# Designing a minibinder for a head-tail adaptor protein

The target is a head-tail adaptor protein from unclassified Muribaculaceae.

Target sequence: MKAGNLKPLLRVYRPVHTTDPGTGADRTVWERGRVILAERVRHTSTARVENRELFTDYRAEYRLRIQHRLTDTMRVEDTATGTLYAIVGIFPDPANGMLRISCERVND

Starting binder sequence: SNEKEYKKIFKRMGKALSKKQLKKLLDLFKKLLDEGATDKALNRFKKKSAEVIDVKKTKKKSDLMDDFMEAVLDAINKGEAKKFLRLLEKHANN

Predicted starting complex, target first:
Amino acid sequence: MKAGNLKPLLRVYRPVHTTDPGTGADRTVWERGRVILAERVRHTSTARVENRELFTDYRAEYRLRIQHRLTDTMRVEDTATGTLYAIVGIFPDPANGMLRISCERVND
Amino acid sequence: SNEKEYKKIFKRMGKALSKKQLKKLLDLFKKLLDEGATDKALNRFKKKSAEVIDVKKTKKKSDLMDDFMEAVLDAINKGEAKKFLRLLEKHANN
Repeated sequence: MKAGNLKPLLRVYRPVHTTDPGTGADRTVWERGRVILAERVRHTSTARVENRELFTDYRAEYRLRIQHRLTDTMRVEDTATGTLYAIVGIFPDPANGMLRISCERVND
Repeated sequence: SNEKEYKKIFKRMGKALSKKQLKKLLDLFKKLLDEGATDKALNRFKKKSAEVIDVKKTKKKSDLMDDFMEAVLDAINKGEAKKFLRLLEKHANN
């Protein structure tokens, strides 16, 4: 395992569900959390450089320390690119104290 | 306030690092705050601090660096950067 590859990279956003007092409608407010250490997962020999599709920020994977205990109700912002992601998969690696998350860009 | 957690990480650092290393980290943290703790400054801070701690030597030092960096990020997020600086300075200077 390579030491020191984690860097300040992801800002965590947690959903807070509120009720609009004027309409009674439910709404989600995103509580802005702190930046956490993470690394973007690199694709190796199985990922080819094909035209612009492989270099889009539409999908991303990150490794991070397992103590952050992210859930698929949260969002993360990649602070290097400014891209906001929804978490669509969570893959723990408790033997190494790590968590891998699969992310998709939030459109809006 | 996370003062107890800051003191715990500084105690570990004092056991694992020399006073020269602690003073270098203090200087780097002062520079980070002078730069306004931007994303670029935070990344530069982690890189340089990792070199000071010599994270390549052992997993223990790599874990120490990551724990230190998470404490820095937490202190900044909670508006406790000056308290963190004061505690770090105390440990670096005896």

All structures and outcomes described here are computational predictions, not laboratory measurements.

## Binder helix 4 and the start of helix 3

Problem. The starting binder is the first parent sequence, the best design so far. What happens on changing its Asp63 to Pro, in helix 4?

Solution. The predicted effect is strongly negative. Asp63 only grazes target Arg65, and the mutant has no reliable binding pose. Proline lacks a backbone amide hydrogen, so distortion of the helix is a likelier cause than the loss of so faint a contact.

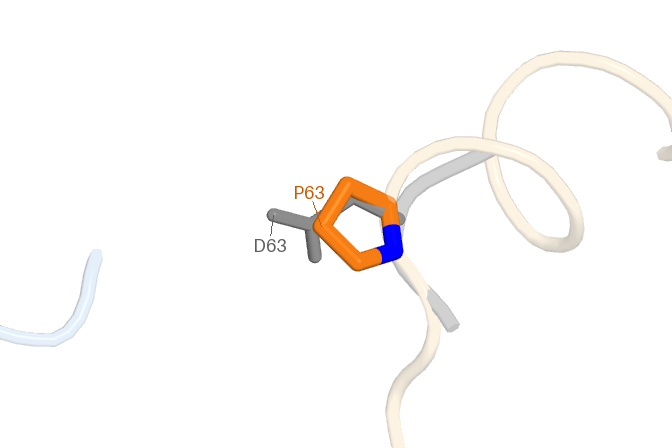
Asp63 to Pro, overlaid on the parent's pose, with no target residue near enough to draw; close-ups show old side chains gray, new ones orange and target residues blue. Throughout, dashed lines are the polar contacts of just the one model drawn; the discussion ignores those that don't recur across predictions.

Problem. How does the binder respond to Asp39 to Glu in helix 3, with Asp66 to Ser and Asp67 to Glu in helix 4?

Solution. The mutant ranks far lower and cannot be placed with confidence. In the parent sequence, Asp39 rests on target Thr79 and Asp67 forms a salt bridge with target Arg65. Asp66 lies against target Leu37 and Arg65, with a backbone hydrogen bond to the latter. Glutamate adds length and serine removes charge, but their effects cannot be separated.

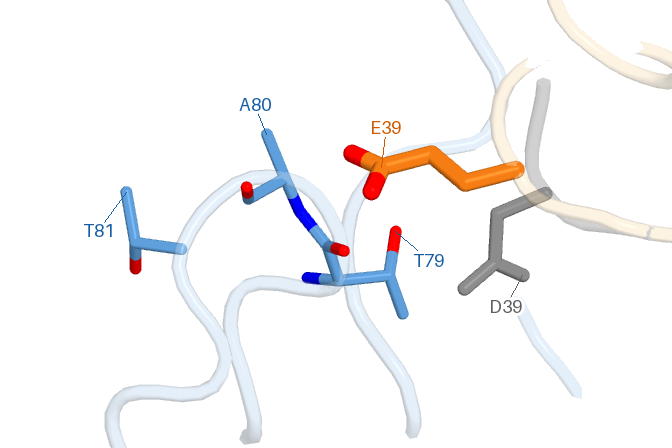
Asp39 to Glu, overlaid on the parent's pose, near target Thr79, Ala80 and Thr81.

Problem. What does Asp66 to Asn do alone?

Solution. It is predicted to be highly deleterious, leaving no dependable pose. Asparagine has nearly the shape of aspartate and could in principle make the same contacts with target Leu37 and Arg65. This suggests that the negative charge, close to Arg65, is what matters.

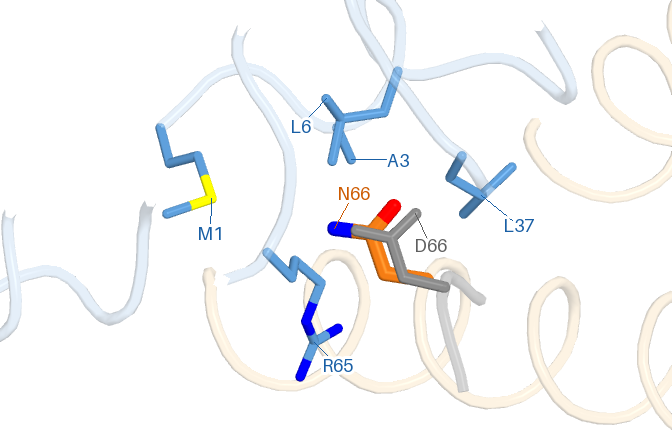
Asp66 to Asn with target Leu6, Leu37 and Arg65.

Problem. What follows from Thr38 to Ser, in the loop before helix 3?

Solution. The result is a predicted gain, and this mutant becomes the parent sequence. Neither side chain holds a steady contact with the target, and neighboring Asp39 loses its packing on target Thr79. The contacts do not explain the improvement.

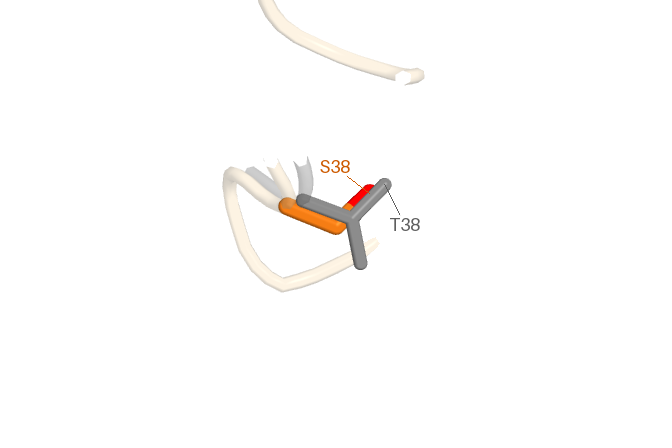
Thr38 to Ser, with no target residue near enough to draw.

## The faces of binder helices 3 and 4

Problem. How does helix 4 respond to Met69 to Phe, Leu73 to Gln and Asn77 to Tyr?

Solution. Together they bring a large predicted loss, with no trustworthy pose. In the parent sequence, Met69 touches target Leu37, Asn77 touches target Arg34, and Leu73 covers target Pro8, Val35, Ile36 and Leu37. Polar glutamine may suit that nonpolar patch poorly, or the aromatic rings may crowd it.

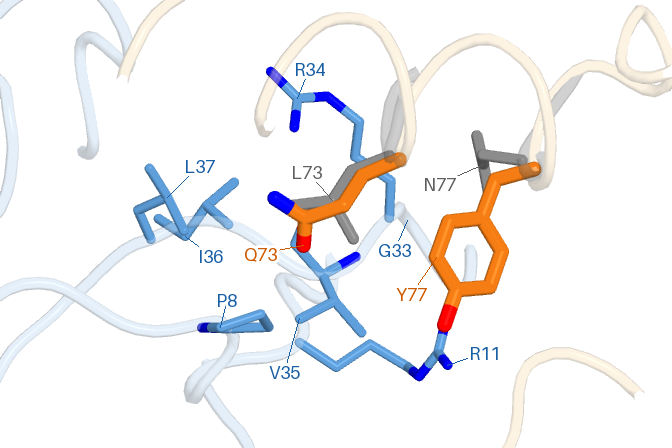
Asn77 to Tyr and Leu73 to Gln, overlaid on the parent's pose, with target Pro8, Arg34, Val35 and Leu37.

Problem. What comes of Lys46 to Ile in helix 3, with Asp63 to Glu and Met69 to Ala in helix 4?

Solution. The mutant ranks much lower, and its pose shifts. Lys46 hydrogen-bonds to the backbone of target Leu6 and lies against Leu6, Lys7, Pro8 and Leu37, whereas Ile46 meets target Leu9. Ala69 hardly reaches Leu37, and position 63 has no steady contact in either design.

Binder Leu42 and Asn43 let go of target Pro8, and Asp66 leaves Leu37. Binder Asp39 gains a salt bridge with target Arg11, and Glu70 settles on target Arg65, but these apparently fail to compensate.

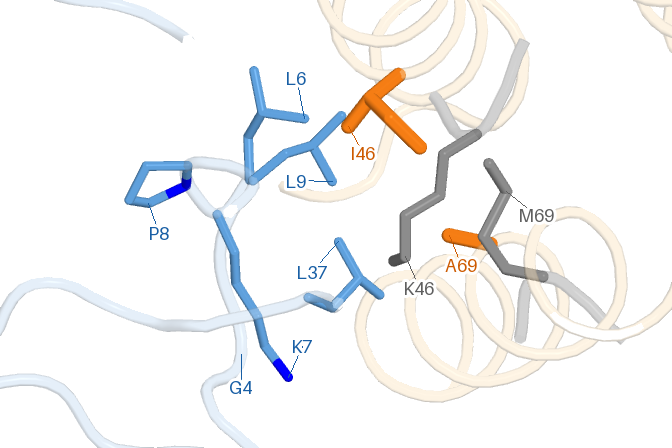
Lys46 to Ile and Met69 to Ala with target Leu6, Pro8, Leu9 and Leu37.

Problem. What is the effect of Asp67 to Ser, Leu73 to Glu and Asp74 to Leu, all in helix 4?

Solution. They are predicted to destabilize the complex severely, and no clear pose emerges. In the parent sequence, Asp67 and Asp74 form salt bridges with target Arg65 and Arg34, respectively. The mutant removes those acids and puts a charge where Leu73 meets the nonpolar patch. Any of these mismatches could contribute.

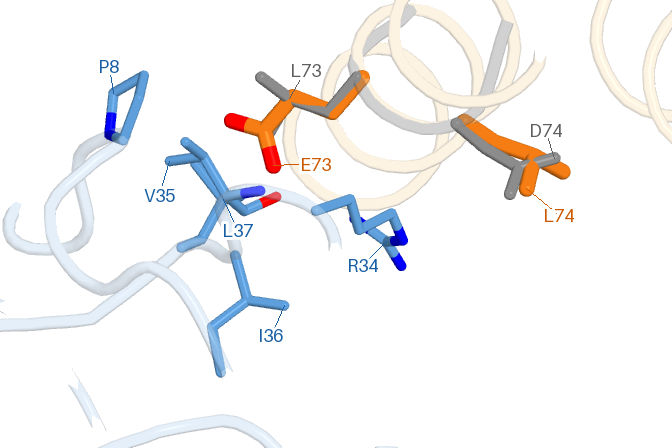
Leu73 to Glu and Asp74 to Leu, overlaid on the parent's pose, with target Arg34, Val35, Ile36 and Leu37.

Problem. How does Asn43 to Asp, in helix 3, compare with the parent sequence?

Solution. It ranks lower. Asn43 hydrogen-bonds to the backbone of target Pro8, while Asp43 merely brushes target Lys7. A proline backbone can only accept a hydrogen bond, so the likely cause is that aspartate lacks the donor found in asparagine's amide.

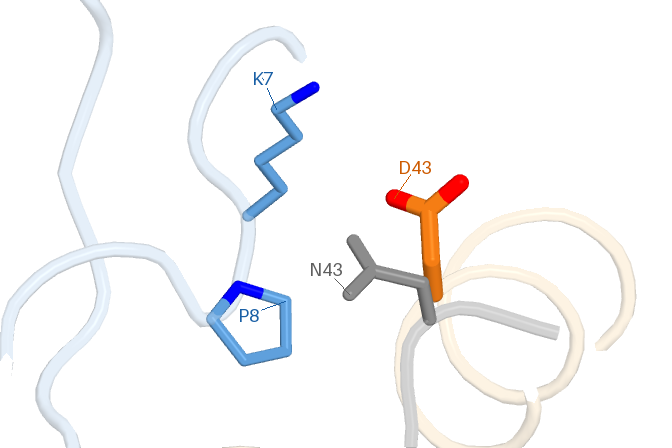
Asn43 to Asp with target Lys7 and Pro8.

Problem. What happens with Leu42 to Tyr in helix 3, plus Asp67 to Pro and Leu73 to His in helix 4?

Solution. The predicted effect is sharply negative, and the binder's placement becomes uncertain. Both leucines sit against target Pro8 in the parent sequence, and more polar rings may fit there badly. Proline also removes the acid that pairs with target Arg65 and may bend helix 4.

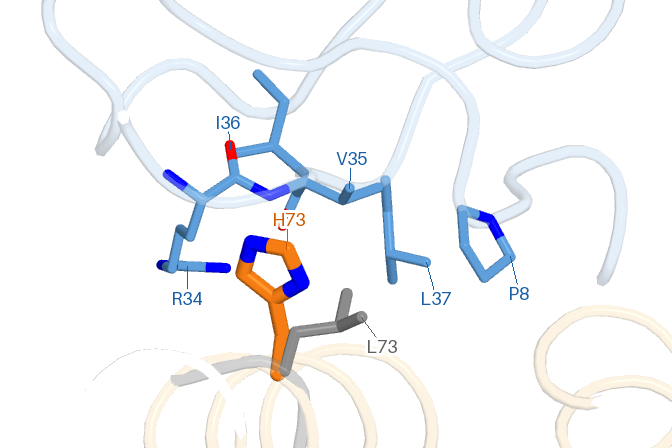
Leu73 to His, overlaid on the parent's pose, with target Pro8, Val35, Ile36 and Leu37.

Problem. How do Asn43 to Thr, Asp66 to Leu and Leu73 to Met fare together?

Solution. The combination is predicted to be very deleterious and yields no convincing pose. It alters side chains that meet target Pro8, Arg65 and the patch around Val35. Losing the charge of Asp66 may be enough, as with asparagine there, so this mutant says little about Thr43 or Met73.

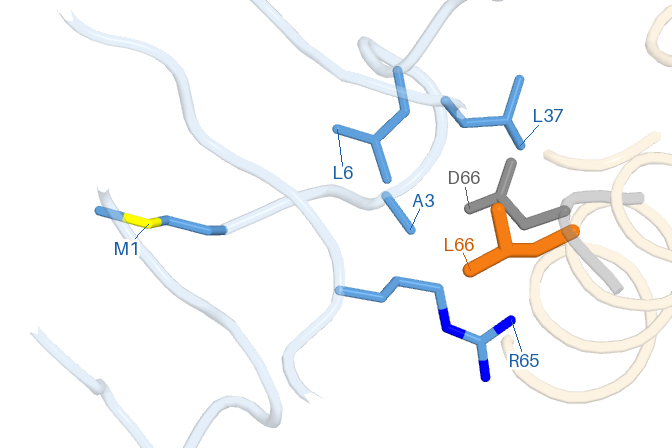
Asp66 to Leu with target Leu6, Leu37 and Arg65.

## Binder helices 2 to 4 and the loop before helix 4

Problem. What results from Leu22 to Gln in helix 2, Arg44 to Lys in helix 3 and Ala71 to Leu in helix 4?

Solution. The set is predicted to be beneficial and joins Ser38 in the parent sequence. None of these positions steadily touches the target before or after. Binder Asp39 returns to target Thr79, while Lys46 slips off target Lys7. An effect on the binder's own fold is possible, but the contacts offer no clear reason.

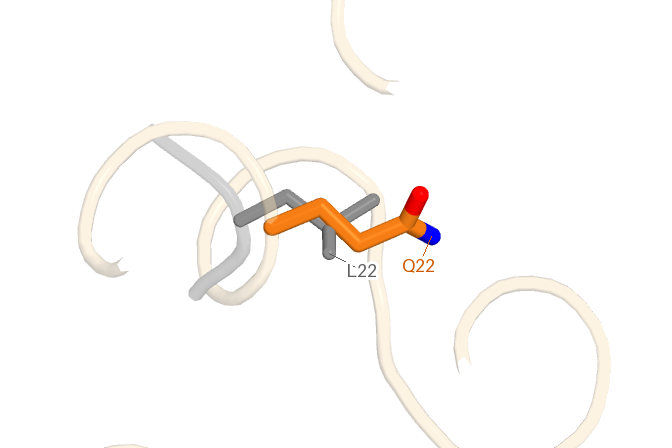
Leu22 to Gln, with no target residue near enough to draw.

Problem. What about Leu42 to Met, Asp74 to Glu and, in the loop, Thr58 to Ser?

Solution. A large predicted loss follows, with no credible pose. In the parent sequence, Leu42 touches target Pro8 and Asp74 pairs with target Arg34, while Thr58 has no steady partner. Each substitution keeps its chemical class, so side-chain shape or reach may matter, though the responsible position is unknown.

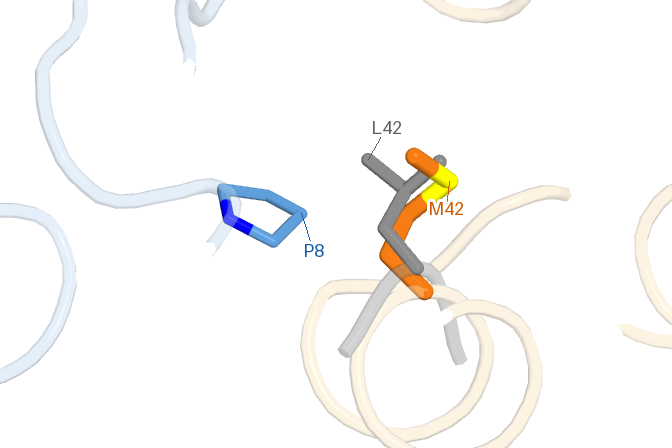
Leu42 to Met, overlaid on the parent's pose, with target Pro8.

Problem. How does the binder respond to Lys46 to Glu, Asp67 to Glu and Asn77 to Tyr?

Solution. It ranks far lower and has no well-defined pose. The charge at position 46, beside target Leu6, Pro8 and Leu37, is reversed. The acid facing target Arg65 grows longer, and the residue on target Arg34 grows bulkier. Glu67 and Tyr77 both appear in earlier low-ranking mutants, but never alone.

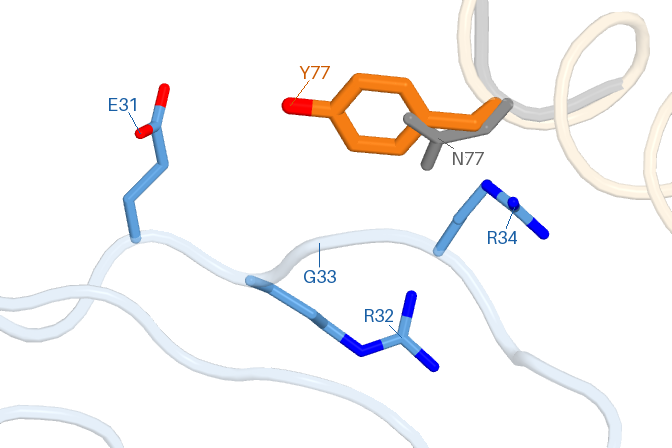
Asn77 to Tyr, overlaid on the parent's pose, with target Glu31, Arg32 and Arg34.

Problem. What is the effect of Lys46 to Ala and Lys48 to Asn in helix 3, with Met65 to Tyr in helix 4?

Solution. The predicted effect is positive, and all three substitutions enter the parent sequence. Ala46 gives up lysine's hydrogen bond and packing, only skimming target Leu6 and Leu9. Tyr65 lightly touches Leu6, where methionine had no steady contact, and position 48 still has none.

The pose shifts. Binder Leu42 moves from target Pro8 to Val35, Asn43 releases Pro8, and Asp66 loses its backbone hydrogen bond to target Arg65. Binder Asp39 gains a salt bridge with target Arg32, though it also nears the like-charged target Glu77. The new arrangement may account for the gain, but no single substitution can take the credit.

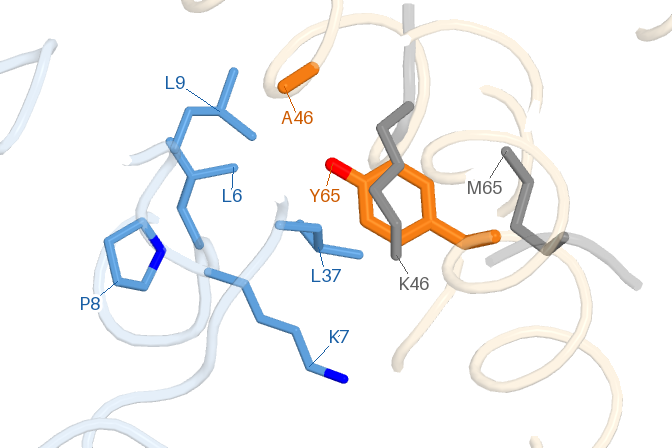
Lys46 to Ala and Met65 to Tyr with target Leu6, Pro8, Leu9 and Leu37.

Problem. What does Leu73 to Ile do alone?

Solution. It is predicted to destabilize the complex. Leu73 spans target Val35, Ile36 and Leu37, but Ile73 retains only Val35, and binder Leu42 loses its own contact with that valine. Isoleucine branches closer to the backbone, which suggests that this patch needs a matching shape as well as a nonpolar side chain.

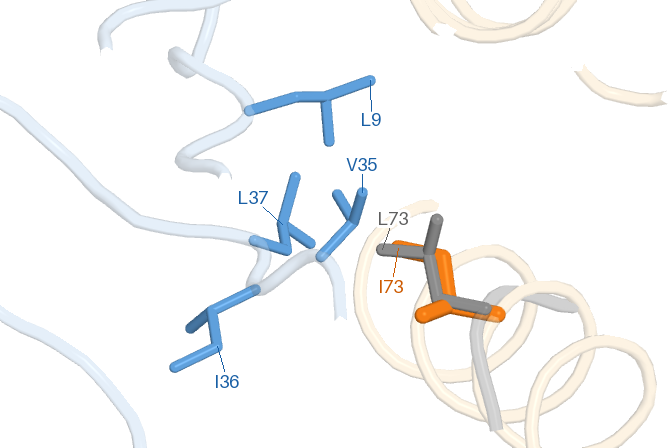
Leu73 to Ile with target Val35, Ile36 and Leu37.

Problem. What follows from Lys56 to Met, in the loop before helix 4?

Solution. It is predicted to be neutral, and the parent sequence stays unchanged. Lys56 lies against target Lys2, whereas Met56 and its neighbor Val55 touch target Met1. Trading these contacts at the start of the target chain seems to matter little.

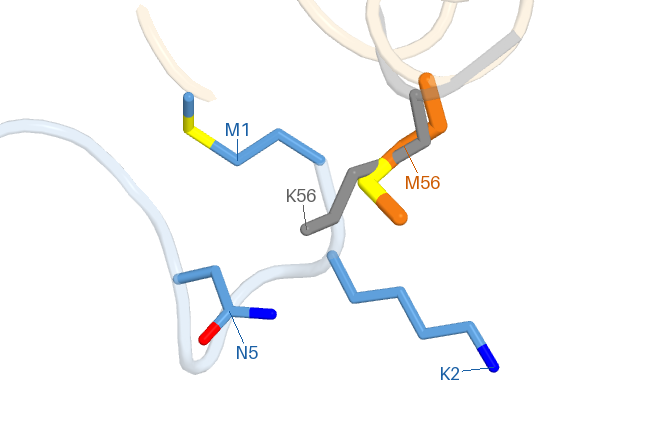
Lys56 to Met with target Met1, Lys2 and Asn5.

## What the predictions favor for this target

The best design carries Leu22 to Gln, Thr38 to Ser, Arg44 to Lys, Lys46 to Ala, Lys48 to Asn, Met65 to Tyr and Ala71 to Leu. It ranks far higher than the starting binder, with a confidently predicted interface.

Final binder sequence: SNEKEYKKIFKRMGKALSKKQQKKLLDLFKKLLDEGASDKALNKFAKNSAEVIDVKKTKKKSDLYDDFMELVLDAINKGEAKKFLRLLEKHANN

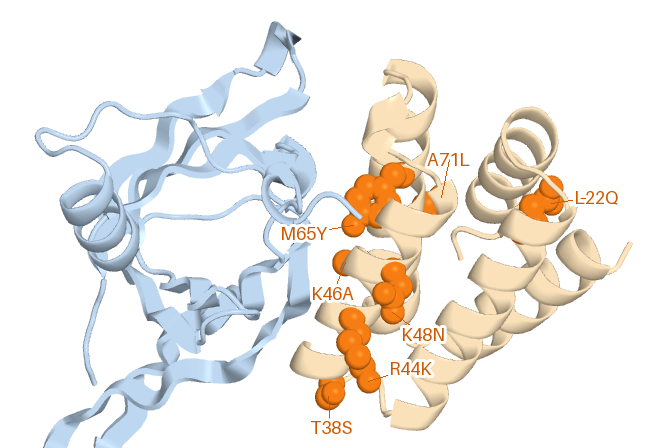
The final complex, with the target pale blue, the binder pale orange and side chains that differ from the start as orange spheres.

The predictions favor a nonpolar center. Binder Leu73 covers target Val35, Ile36 and Leu37, with Leu42 also on Val35 and Asn77 alongside on target Arg34.

Around it, they favor acids facing the target's basic residues. In the final model, binder Asp39 pairs with target Arg11 and Arg32, Asp66 with Lys7, and Asp67 and Glu70 with Arg65. Glu70 also hydrogen-bonds to target His68. At binder position 43 they favor a neutral hydrogen-bonding side chain, with asparagine now bonding to target Thr79. Position 46 accommodates alanine, at least alongside Asn48 and Tyr65, and position 56 accepts lysine or methionine.

The clearest things to avoid are proline at position 63, loss of charge at 66, aspartate at 43 and isoleucine at 73. Polar residues at 73 and replacements of Asp67 also look unfavorable, although they appear only in combinations. Every predicted gain leaves the binder's Leu42, Asn43, Asp66, Asp67 and Leu73 in the sequence.